# Mutating a minibinder against an SCF ubiquitin ligase subunit

The target is a subunit of the SCF E3 ubiquitin ligase complex from an unclassified Pseudogymnoascus. Its site combines a largely hydrophobic helical surface with an acidic C-terminal tail.

Target sequence: MSDSTRPKTITLVSNDEVLIVVERQTAKLSLTLANMLEDLQPDAKVVVPIPNVNGEVLKKIFKWCEHHKDDPPEVIPDYRRMIADIEYWDQKFLQVDEKMLYDIFMASNYLDIKPLLDVCCKTVANMIQGKSPEEIRKTLNIPDDLTADDLS

Starting binder sequence: MRKEEVREKLEKLKDIFRFLIYFLGFIELSPEHREYIRELRRRFDNMGDSDDIEEIKRNIKVLRGLIDGLIEMLAEIQQ

Predicted structure:
């Protein structure tokens, strides 16, 4: 199990207590996790609670990270208004309902997984093109949780 | 409404604001739009962090206004 010839892993615990085992290399696509792991020995057994992300979303995110773990580093993106070129695998990966897309986007921001966040942003830009403010709120799943009644 | 509930809603709105600001980084913006975003970021960054429920409610109102401004700008850009 803890043989030096095997890939080193960590265990993530979702907010609904789902355990997800990932290779350290894959986990390092998250700058949040990478920073945490810098302070530990390379073969330390680590259990990391992720308090703001459920298991379904965590599994989705680290499936993406596993697919992209060997990608070369990316150049800083330019500020552009465009329909972005999204590779086919990523397009299929993000063919999800609006709630899941929002959850992936927020979790990738929380975990600081910039390349996934970039793909999510490009996906959102394509979805909101030509929409009214009300339609944009629906597309981005921005809750209207606080009304005058909620604050009275 | 309980203080914990109000605090949770404020933090959720902060996340939404951060999302919109980051997303706007991928859109080609006029100098006027970039300046507007800087002003909203400044106001967001200068919001206090208080345990007083009335201040939390006030910050929620301010933050919803900032978010609405970003949404209106997004809609304008798409025209």
């Amino acid at each position: 199990m803890s043989d030096s010839t095997r890939p080193k892993t960590i265990t993530l615990v979702s907010n609904d207590e789902v355990l997800i085992v990932v290779e350290r290399q894959t986990a390092k696509l998250s700058l949040t996790l990478a920073n945490m792991l810098e302070d530990l020995q390379p073969d330390a057994k680590v259990v990391v609670p992720i308090p703001n992300v459920n298991g379904e979303v965590l599994k989705k995110i680290f499936k993406w990270c596993e697919h992209h773990k060997d990608d070369p580093p990316e150049v800083i993106p330019d500020y552009r208004r465009m329909i972005a070129d999204i590779e086919y695998w990523d397009q299929k990966f993000l063919q999800v309902d609006e709630k899941m897309l929002y959850d992936i986007f927020m979790a990738s921001n929380y975990l600081d997984i910039k390349p996934l966040l970039d793909v999510c942003c490009k996906t959102v830009a394509n979805m909101i093109q030509g929409k009214s403010p009300e339609e944009i709120r629906k597309t981005l799943n921005i809750p209207d949780d606080l009304t005058a009644d909620d604050l009275s | 409404m309980r203080k914990e509930e109000v605090r949770e809603k404020l933090e959720k709105l902060k996340d939404i604001f951060r999302f919109l600001i980051y997303f706007l980084g991928f859109i080609e913006l006029s100098p006027e739009h970039r300046e507007y975003i800087r002003e909203l970021r400044r106001r967001f960054d200068n919001m206090g962090d208080s345990d007083d429920i009335e201040e939390i409610k006030r910050n929620i109102k301010v933050l919803r206004g900032l978010i609405d401004g970003l949404i209106e700008m997004l809609a304008e850009i798409q025209q």

The binder has 79 residues, so every residue numbered 80 or higher belongs to the target. On binder helix 1, Phe19 meets target Phe105, Val124 and Leu140, while Phe23 lies against Cys121, Val124, Ala125 and Ile128. On helix 3, Ile71 contacts target Pro133, Ile136, Arg137 and Ile142, and Asp68 forms a salt bridge with Arg137.

All structures and outcomes here are computed predictions, with no measurements behind them.

## Met1 to His, Phe19 to Val, Ala75 to Leu

With these mutations, predicted association with the target deteriorates sharply. Val19 keeps target Phe105 but loses Val124 and Leu140. Leu75 adds Ile136, while nearby binder Ile71 loses Arg137 and Ile142. Poorer packing on either helix could be responsible, and the starting design is retained.

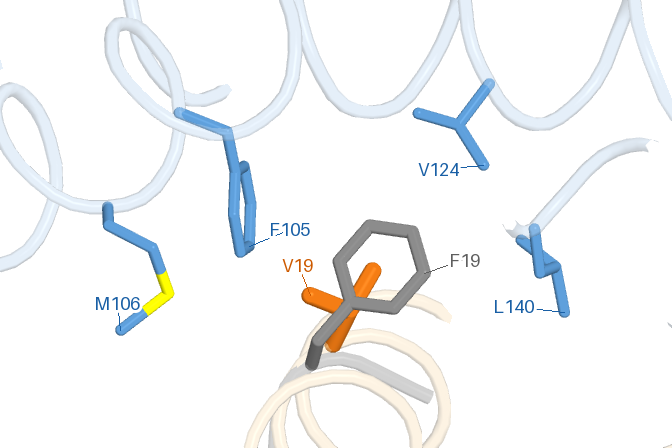
Phe19 to Val, with the old side chain gray, the new one orange, and target Phe105, Val124 and Leu140 blue. Each close-up shows one of several predicted models, with close polar atoms joined by dashes; some don't hold up in repeat predictions, and the text doesn't count them.

## Lys12 to Val, Tyr22 to Trp, Gln78 to Trp

The predicted effect of this combination on binding is neutral. Trp22 adds target Phe105, Met106 and Asn109, and Trp78 adds Met82, Ala125 and Ile128, while Val12 only grazes Pro143. The broader aromatic contact brings no net benefit, and the mutations are set aside.

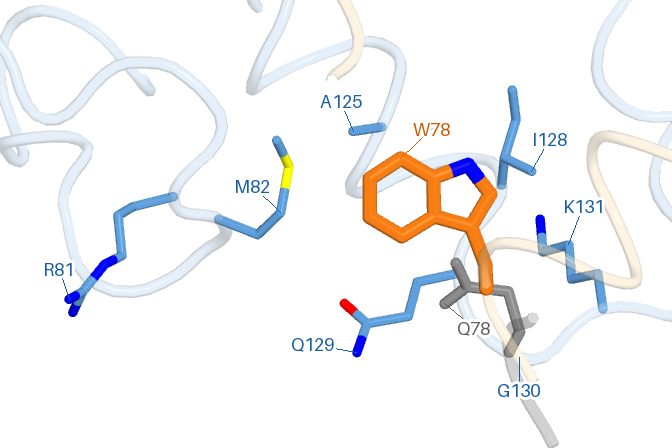
Gln78 to Trp beside target Met82, Ala125, Ile128 and Gln129.

## Phe19 to Ile, Phe26 to Ser, Gln78 to Met

This variant is predicted to bind about as strongly as the best design so far, which stays in place. Ile19 keeps target Phe105 and trades Val124 and Leu140 for Met106. Ser26 gives up Asp118 and Cys121, while Met78 reaches Ala125. Neither aromatic ring appears indispensable in this combination.

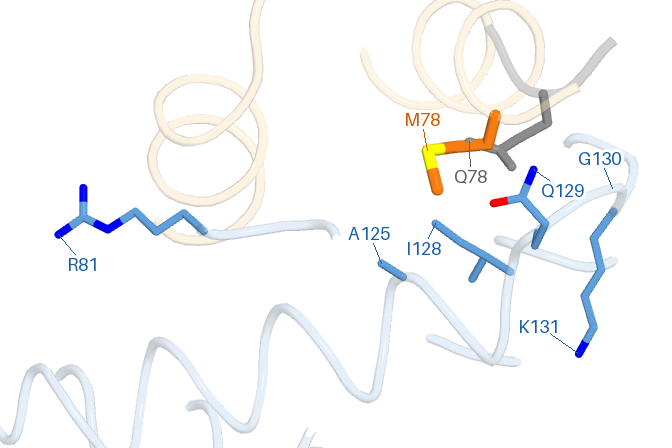
Gln78 to Met beside target Ala125, Gln129 and Gly130.

## Phe23 to Asp, Phe26 to Gly, Ile77 to Arg

This variant loses predicted affinity and is dropped. Asp23 retains only a glancing contact with target Cys121, and neither Gly26 nor Arg77 holds a partner. A likely cause is the exchange of a large ring for a short carboxylate, which is costly to bury against a hydrophobic patch. Glycine may also loosen helix 1.

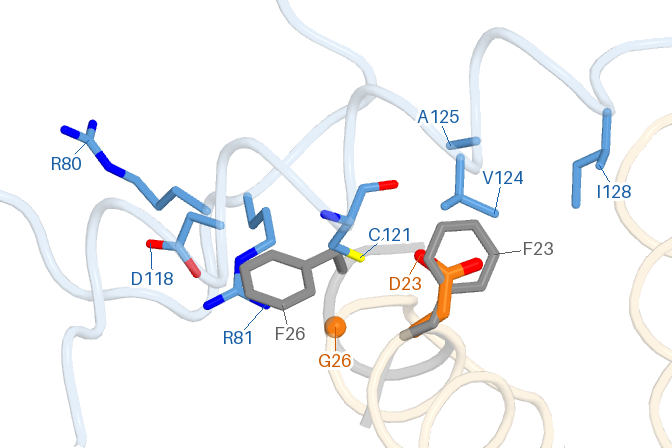
Phe23 to Asp and Phe26 to Gly near target Asp118, Cys121, Val124 and Ile128.

## Phe19 to Ile, Phe26 to Ser, Ile71 to Val

With these mutations, modelled association seems to hold, and the starting design remains. Ile19 lies against target Tyr102, Phe105 and Met106, and Ser26 meets Met82. Val71 loses Ile142 but keeps Pro133, Ile136 and Arg137, suggesting that a smaller branched side chain can serve here.

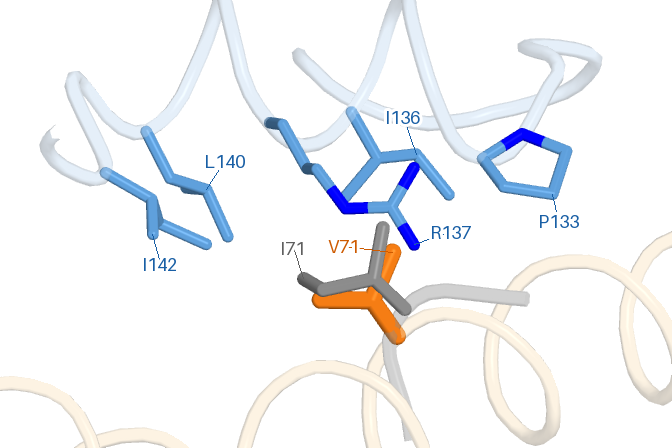
Ile71 to Val among target Pro133, Ile136, Arg137 and Ile142.

## Phe23 to Lys, Glu28 to Gln, Ala75 to Trp

The prediction for this set is strongly unfavorable, and it is discarded. The binder cannot be placed reliably, so its new contacts are unknown. Lysine plausibly suits the hydrophobic patch under Phe23 poorly, although the other mutations may contribute.

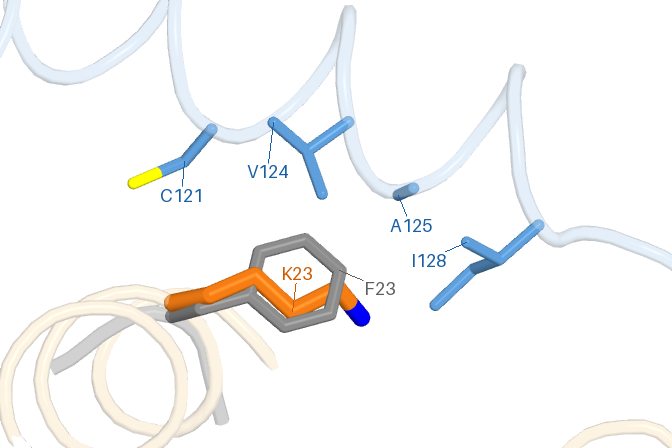
Phe23 to Lys with target Cys121, Val124, Ala125 and Ile128.

## Lys12 to Ala, Phe26 to Lys, Glu28 to Thr

This variant is expected to bind about as well as the best design so far and does not replace it. Ala12 loses target Pro143, and Thr28 stays peripheral in its loop. Lys26 replaces ring packing with a salt bridge to Asp118, so charge pairing may compensate for the lost surface.

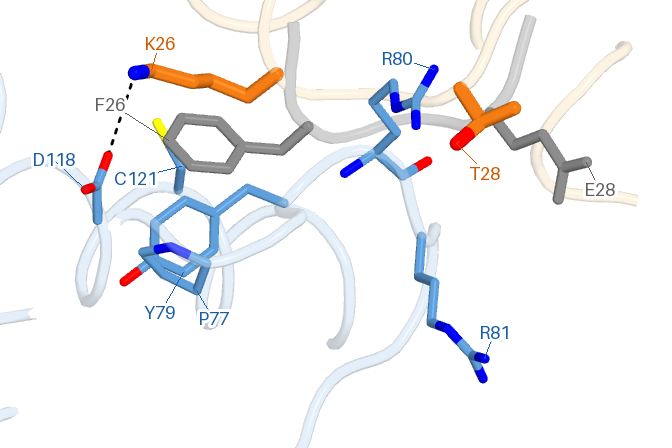
Phe26 to Lys and Glu28 to Thr near target Arg80, Asp118 and Cys121.

## Ile27 to Val, Ile71 to Met, Ile77 to Leu

Computed affinity falls for this variant, which is not kept. Binder positions 27 and 77 have little or no target contact, which directs suspicion to Met71. It loses target Pro133, as does binder Glu72. Although hydrophobic, flexible methionine may fit here less well than a branched side chain.

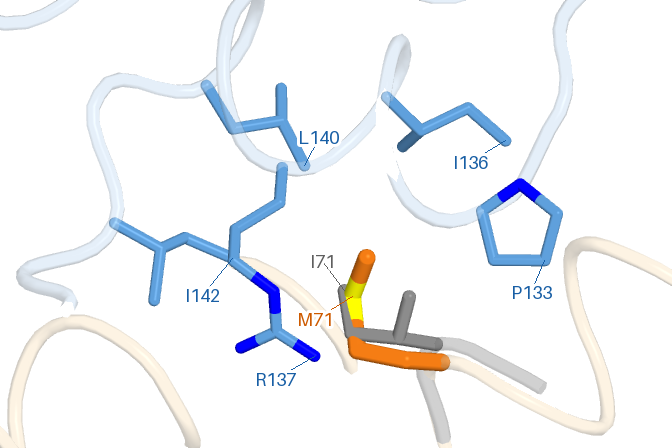
Ile71 to Met among target Pro133, Ile136, Arg137 and Ile142.

## Tyr22 to Leu, Phe23 to Gln, Ala75 to Leu

With these mutations, predicted association deteriorates, so the starting design stands. Gln23 hydrogen-bonds to the backbone of target Cys121 but loses Ala125 and Ile128. Leu22 moves from Leu117 to Phe105 and Asn109, and Leu75 adds Ile136 as neighboring helix 3 contacts slip. The polar bond may be a poor substitute for aromatic packing, though no single cause is isolated.

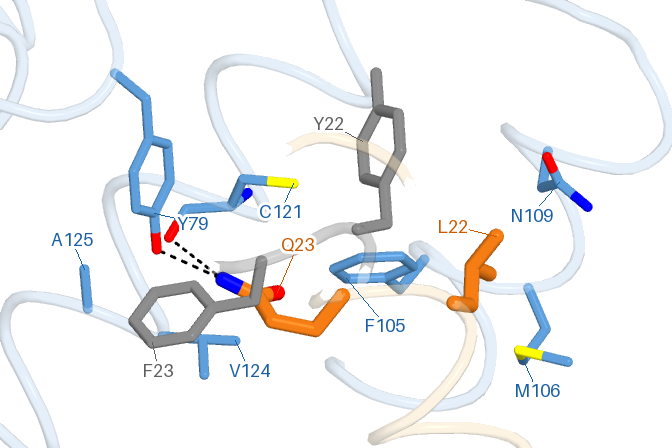
Phe23 to Gln and Tyr22 to Leu near target Phe105, Asn109, Cys121 and Val124.

## Arg64 to Gln, Ala75 to Trp, Gln78 to Ser

The computed effect on binding is neutral, and nothing is carried forward. Gln64 hydrogen-bonds to the target backbone at Asp144 instead of Leu146, and Ser78 only brushes Gln129. Trp75 rests on Ser132 and Pro133, so position 75 can apparently accommodate some bulk.

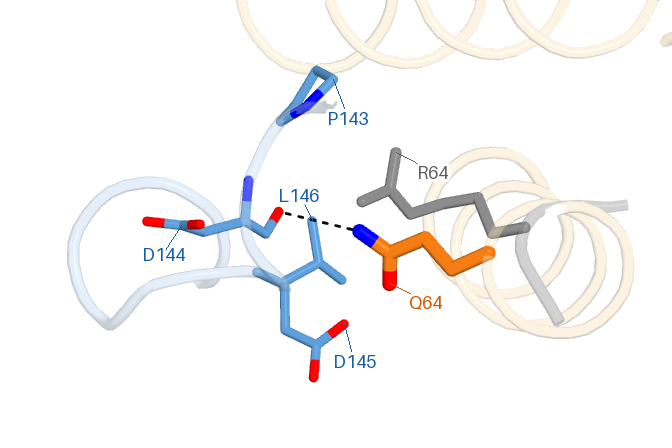
Arg64 to Gln beside target Asp144, Asp145 and Leu146.

## Leu20 to Met, Arg64 to Leu, Glu72 to Ile

Predicted binding for this variant roughly matches the best design so far, which is retained. Leu64 cannot make arginine's side-chain hydrogen bond but still packs against target Leu146, suggesting that the bond is dispensable. Met20 and Ile72 make only faint contact.

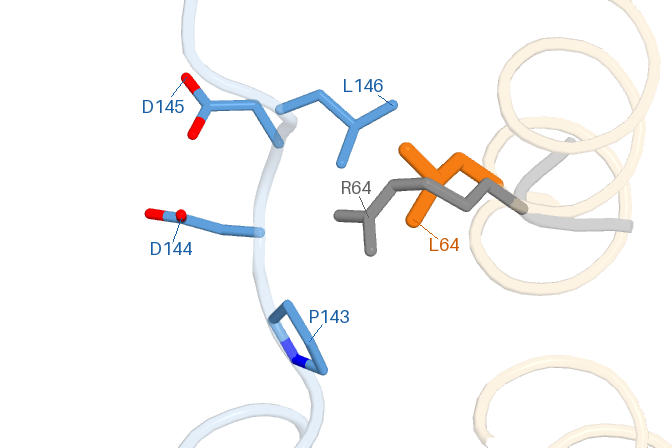
Arg64 to Leu beside target Pro143 through Leu146.

## Glu72 to Asp, Leu74 to Ile, Gln78 to Glu

This variant keeps its predicted affinity but is not adopted. Asp72 largely withdraws from target Pro133 and Ile74 from Ile128, while Glu78 loses the hydrogen bond to Gly130. The contacts do not explain why these losses cost so little.

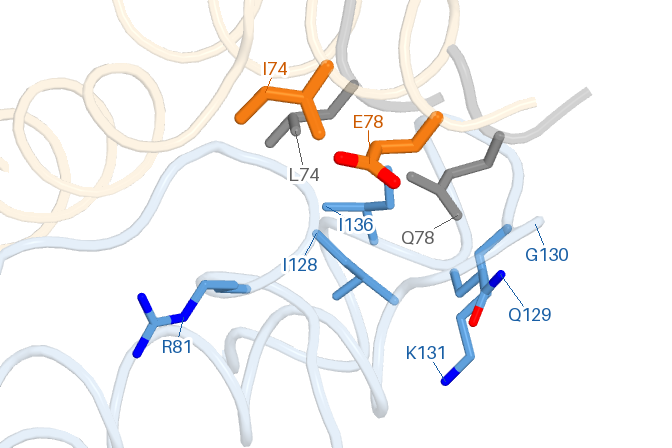
Gln78 to Glu and Leu74 to Ile near target Ile128, Gly130 and Ile136.

## Ile16 to Glu, Arg64 to Leu, Glu72 to Arg

With these mutations, computed association seems to hold, leaving the starting design in place. Glu16 exchanges packing on target Ile142 and Pro143 for a hydrogen bond with Tyr102, and Leu64 keeps Leu146. Arg72 retains Pro133 but brings positive charge near Arg137. Gains and penalties may cancel.

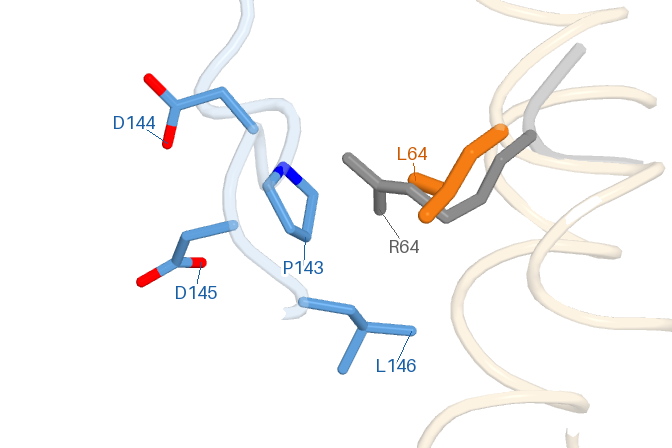
Arg64 to Leu with target Pro143, Asp144, Asp145 and Leu146.

## Phe19 to Glu, Arg64 to Gly, Ala75 to Leu

The predicted effect of this set is strongly unfavorable, and it is rejected. No dependable bound arrangement emerges. Glu19 would put charge where a ring met hydrophobic target residues, and Gly64 could destabilize helix 3, but neither effect can be separated from that of Leu75.

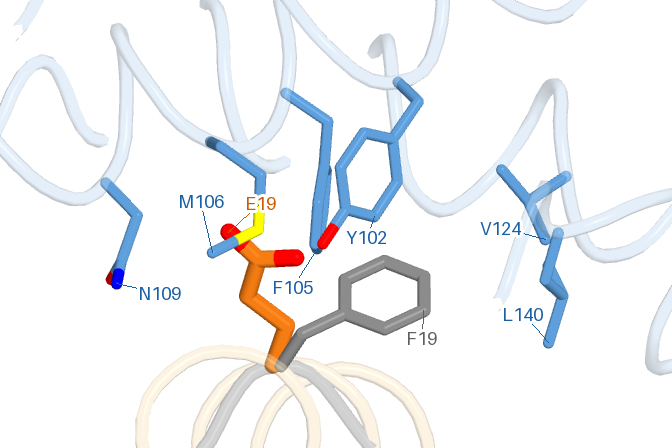
Phe19 to Glu, laid onto the earlier design's pose, near target Phe105, Val124 and Leu140.

## Phe19 to Ile, Ile77 to Val, Gln78 to Met

This variant is modelled to bind about as strongly as the best design so far and is set aside. Ile19 contacts target Tyr102, Phe105 and Met106, Met78 contacts Ile128 and Gln129, and Val77 has no steady partner. The new packing may offset the loss of Val124 by binder positions 19 and 23.

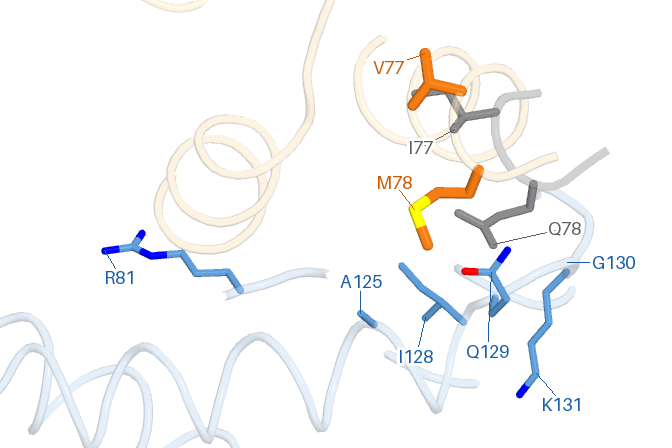
Gln78 to Met and Ile77 to Val with target Ile128, Gln129 and Gly130.

## Asp15 to Arg, Lys61 to Arg, Gln78 to Met

This variant gains predicted affinity and becomes the best design so far. Binder positions 15 and 61 previously had no steady partners. Now Arg15 lies against target Lys99, and Arg61 against Leu146 and Leu151, while Met78 covers Ala125 and Ile128.

Because Met78 also appears in neutral variants, the arginines are plausible contributors, though neither is tested alone. Their long side chains extend the interface, and the added positive charge may suit the site's acidic residues.

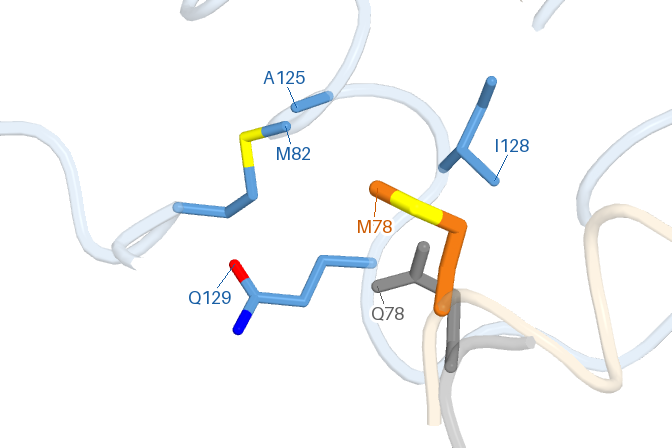
Gln78 to Met, with the old binder laid onto the new pose, beside target Ala125, Ile128 and Gln129.

## Arg18 to Met, Phe19 to Ile, Phe26 to Ser

With these mutations added to Arg15, Arg61 and Met78, predicted association improves, and all are kept. Met18 settles against target Tyr102, which arginine only skimmed. Ile19 retains Leu101, Tyr102 and Phe105 but loses Val124, and Ser26 keeps only Cys121. Binder Lys12 gains Glu98, and Arg15 gains Tyr102.

Methionine packs well against aromatic rings, and Ile19 with Ser26 appears earlier in neutral variants. Met18 is therefore a reasonable explanation, but the changed background prevents firm credit.

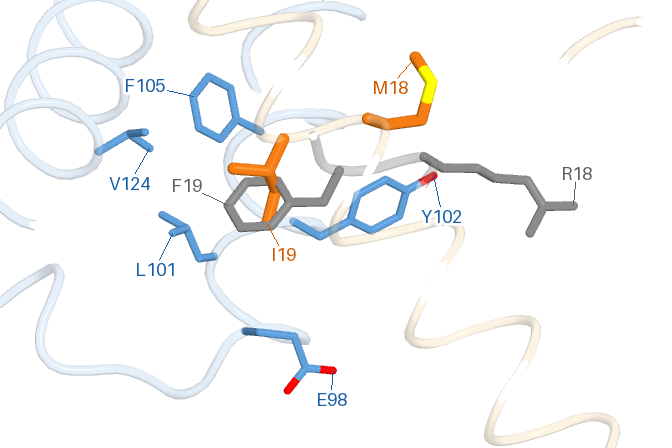
Phe19 to Ile and Arg18 to Met beside target Leu101, Tyr102 and Phe105.

## The mutations together

The best design overall carries Asp15 to Arg, Arg18 to Met, Phe19 to Ile, Phe26 to Ser, Lys61 to Arg and Gln78 to Met. Its predicted binding is far better than that of the start, and its interface is modelled with confidence.

Final binder sequence: MRKEEVREKLEKLKRIFMILIYFLGSIELSPEHREYIRELRRRFDNMGDSDDIEEIKRNIRVLRGLIDGLIEMLAEIMQ

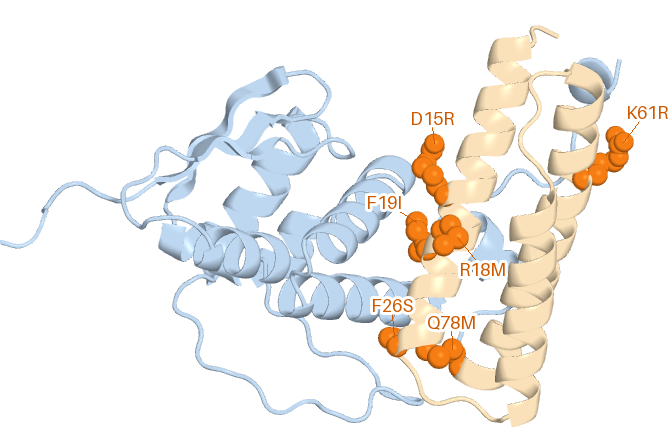
The final complex, with the target pale blue, the binder pale orange and the mutated side chains as orange spheres.

## What this target wants from a binder

The predictions favor a hydrophobic center shared between two binder helices. On helix 1, Phe23 covers target Cys121, Val124 and Ala125, while Met18 and Ile19 engage the surface around Tyr102 and Phe105. Position 19 accepts isoleucine or phenylalanine. On helix 3, position 71 suits isoleucine or valine against Pro133 and Ile136, and Met78 extends the packing to Ile128.

Around this center, the favored design uses long, charged side chains. Binder Arg15 pairs with target Glu98, and Arg61 rests on Leu146. Salt bridges also join binder Lys9 to Asp150 and Asp68 to Arg137, although no variant tests them. Binder positions 12, 26, 64, 72 and 78 tolerate several substitutions.

The predictions argue against polar or charged residues at position 23, valine or glutamate at 19, methionine at 71 and glycine within the helices. Leucine at 75 also appears only in variants predicted to bind more weakly, although tryptophan there can be tolerated. Each caution is an inference from mutations made in combination.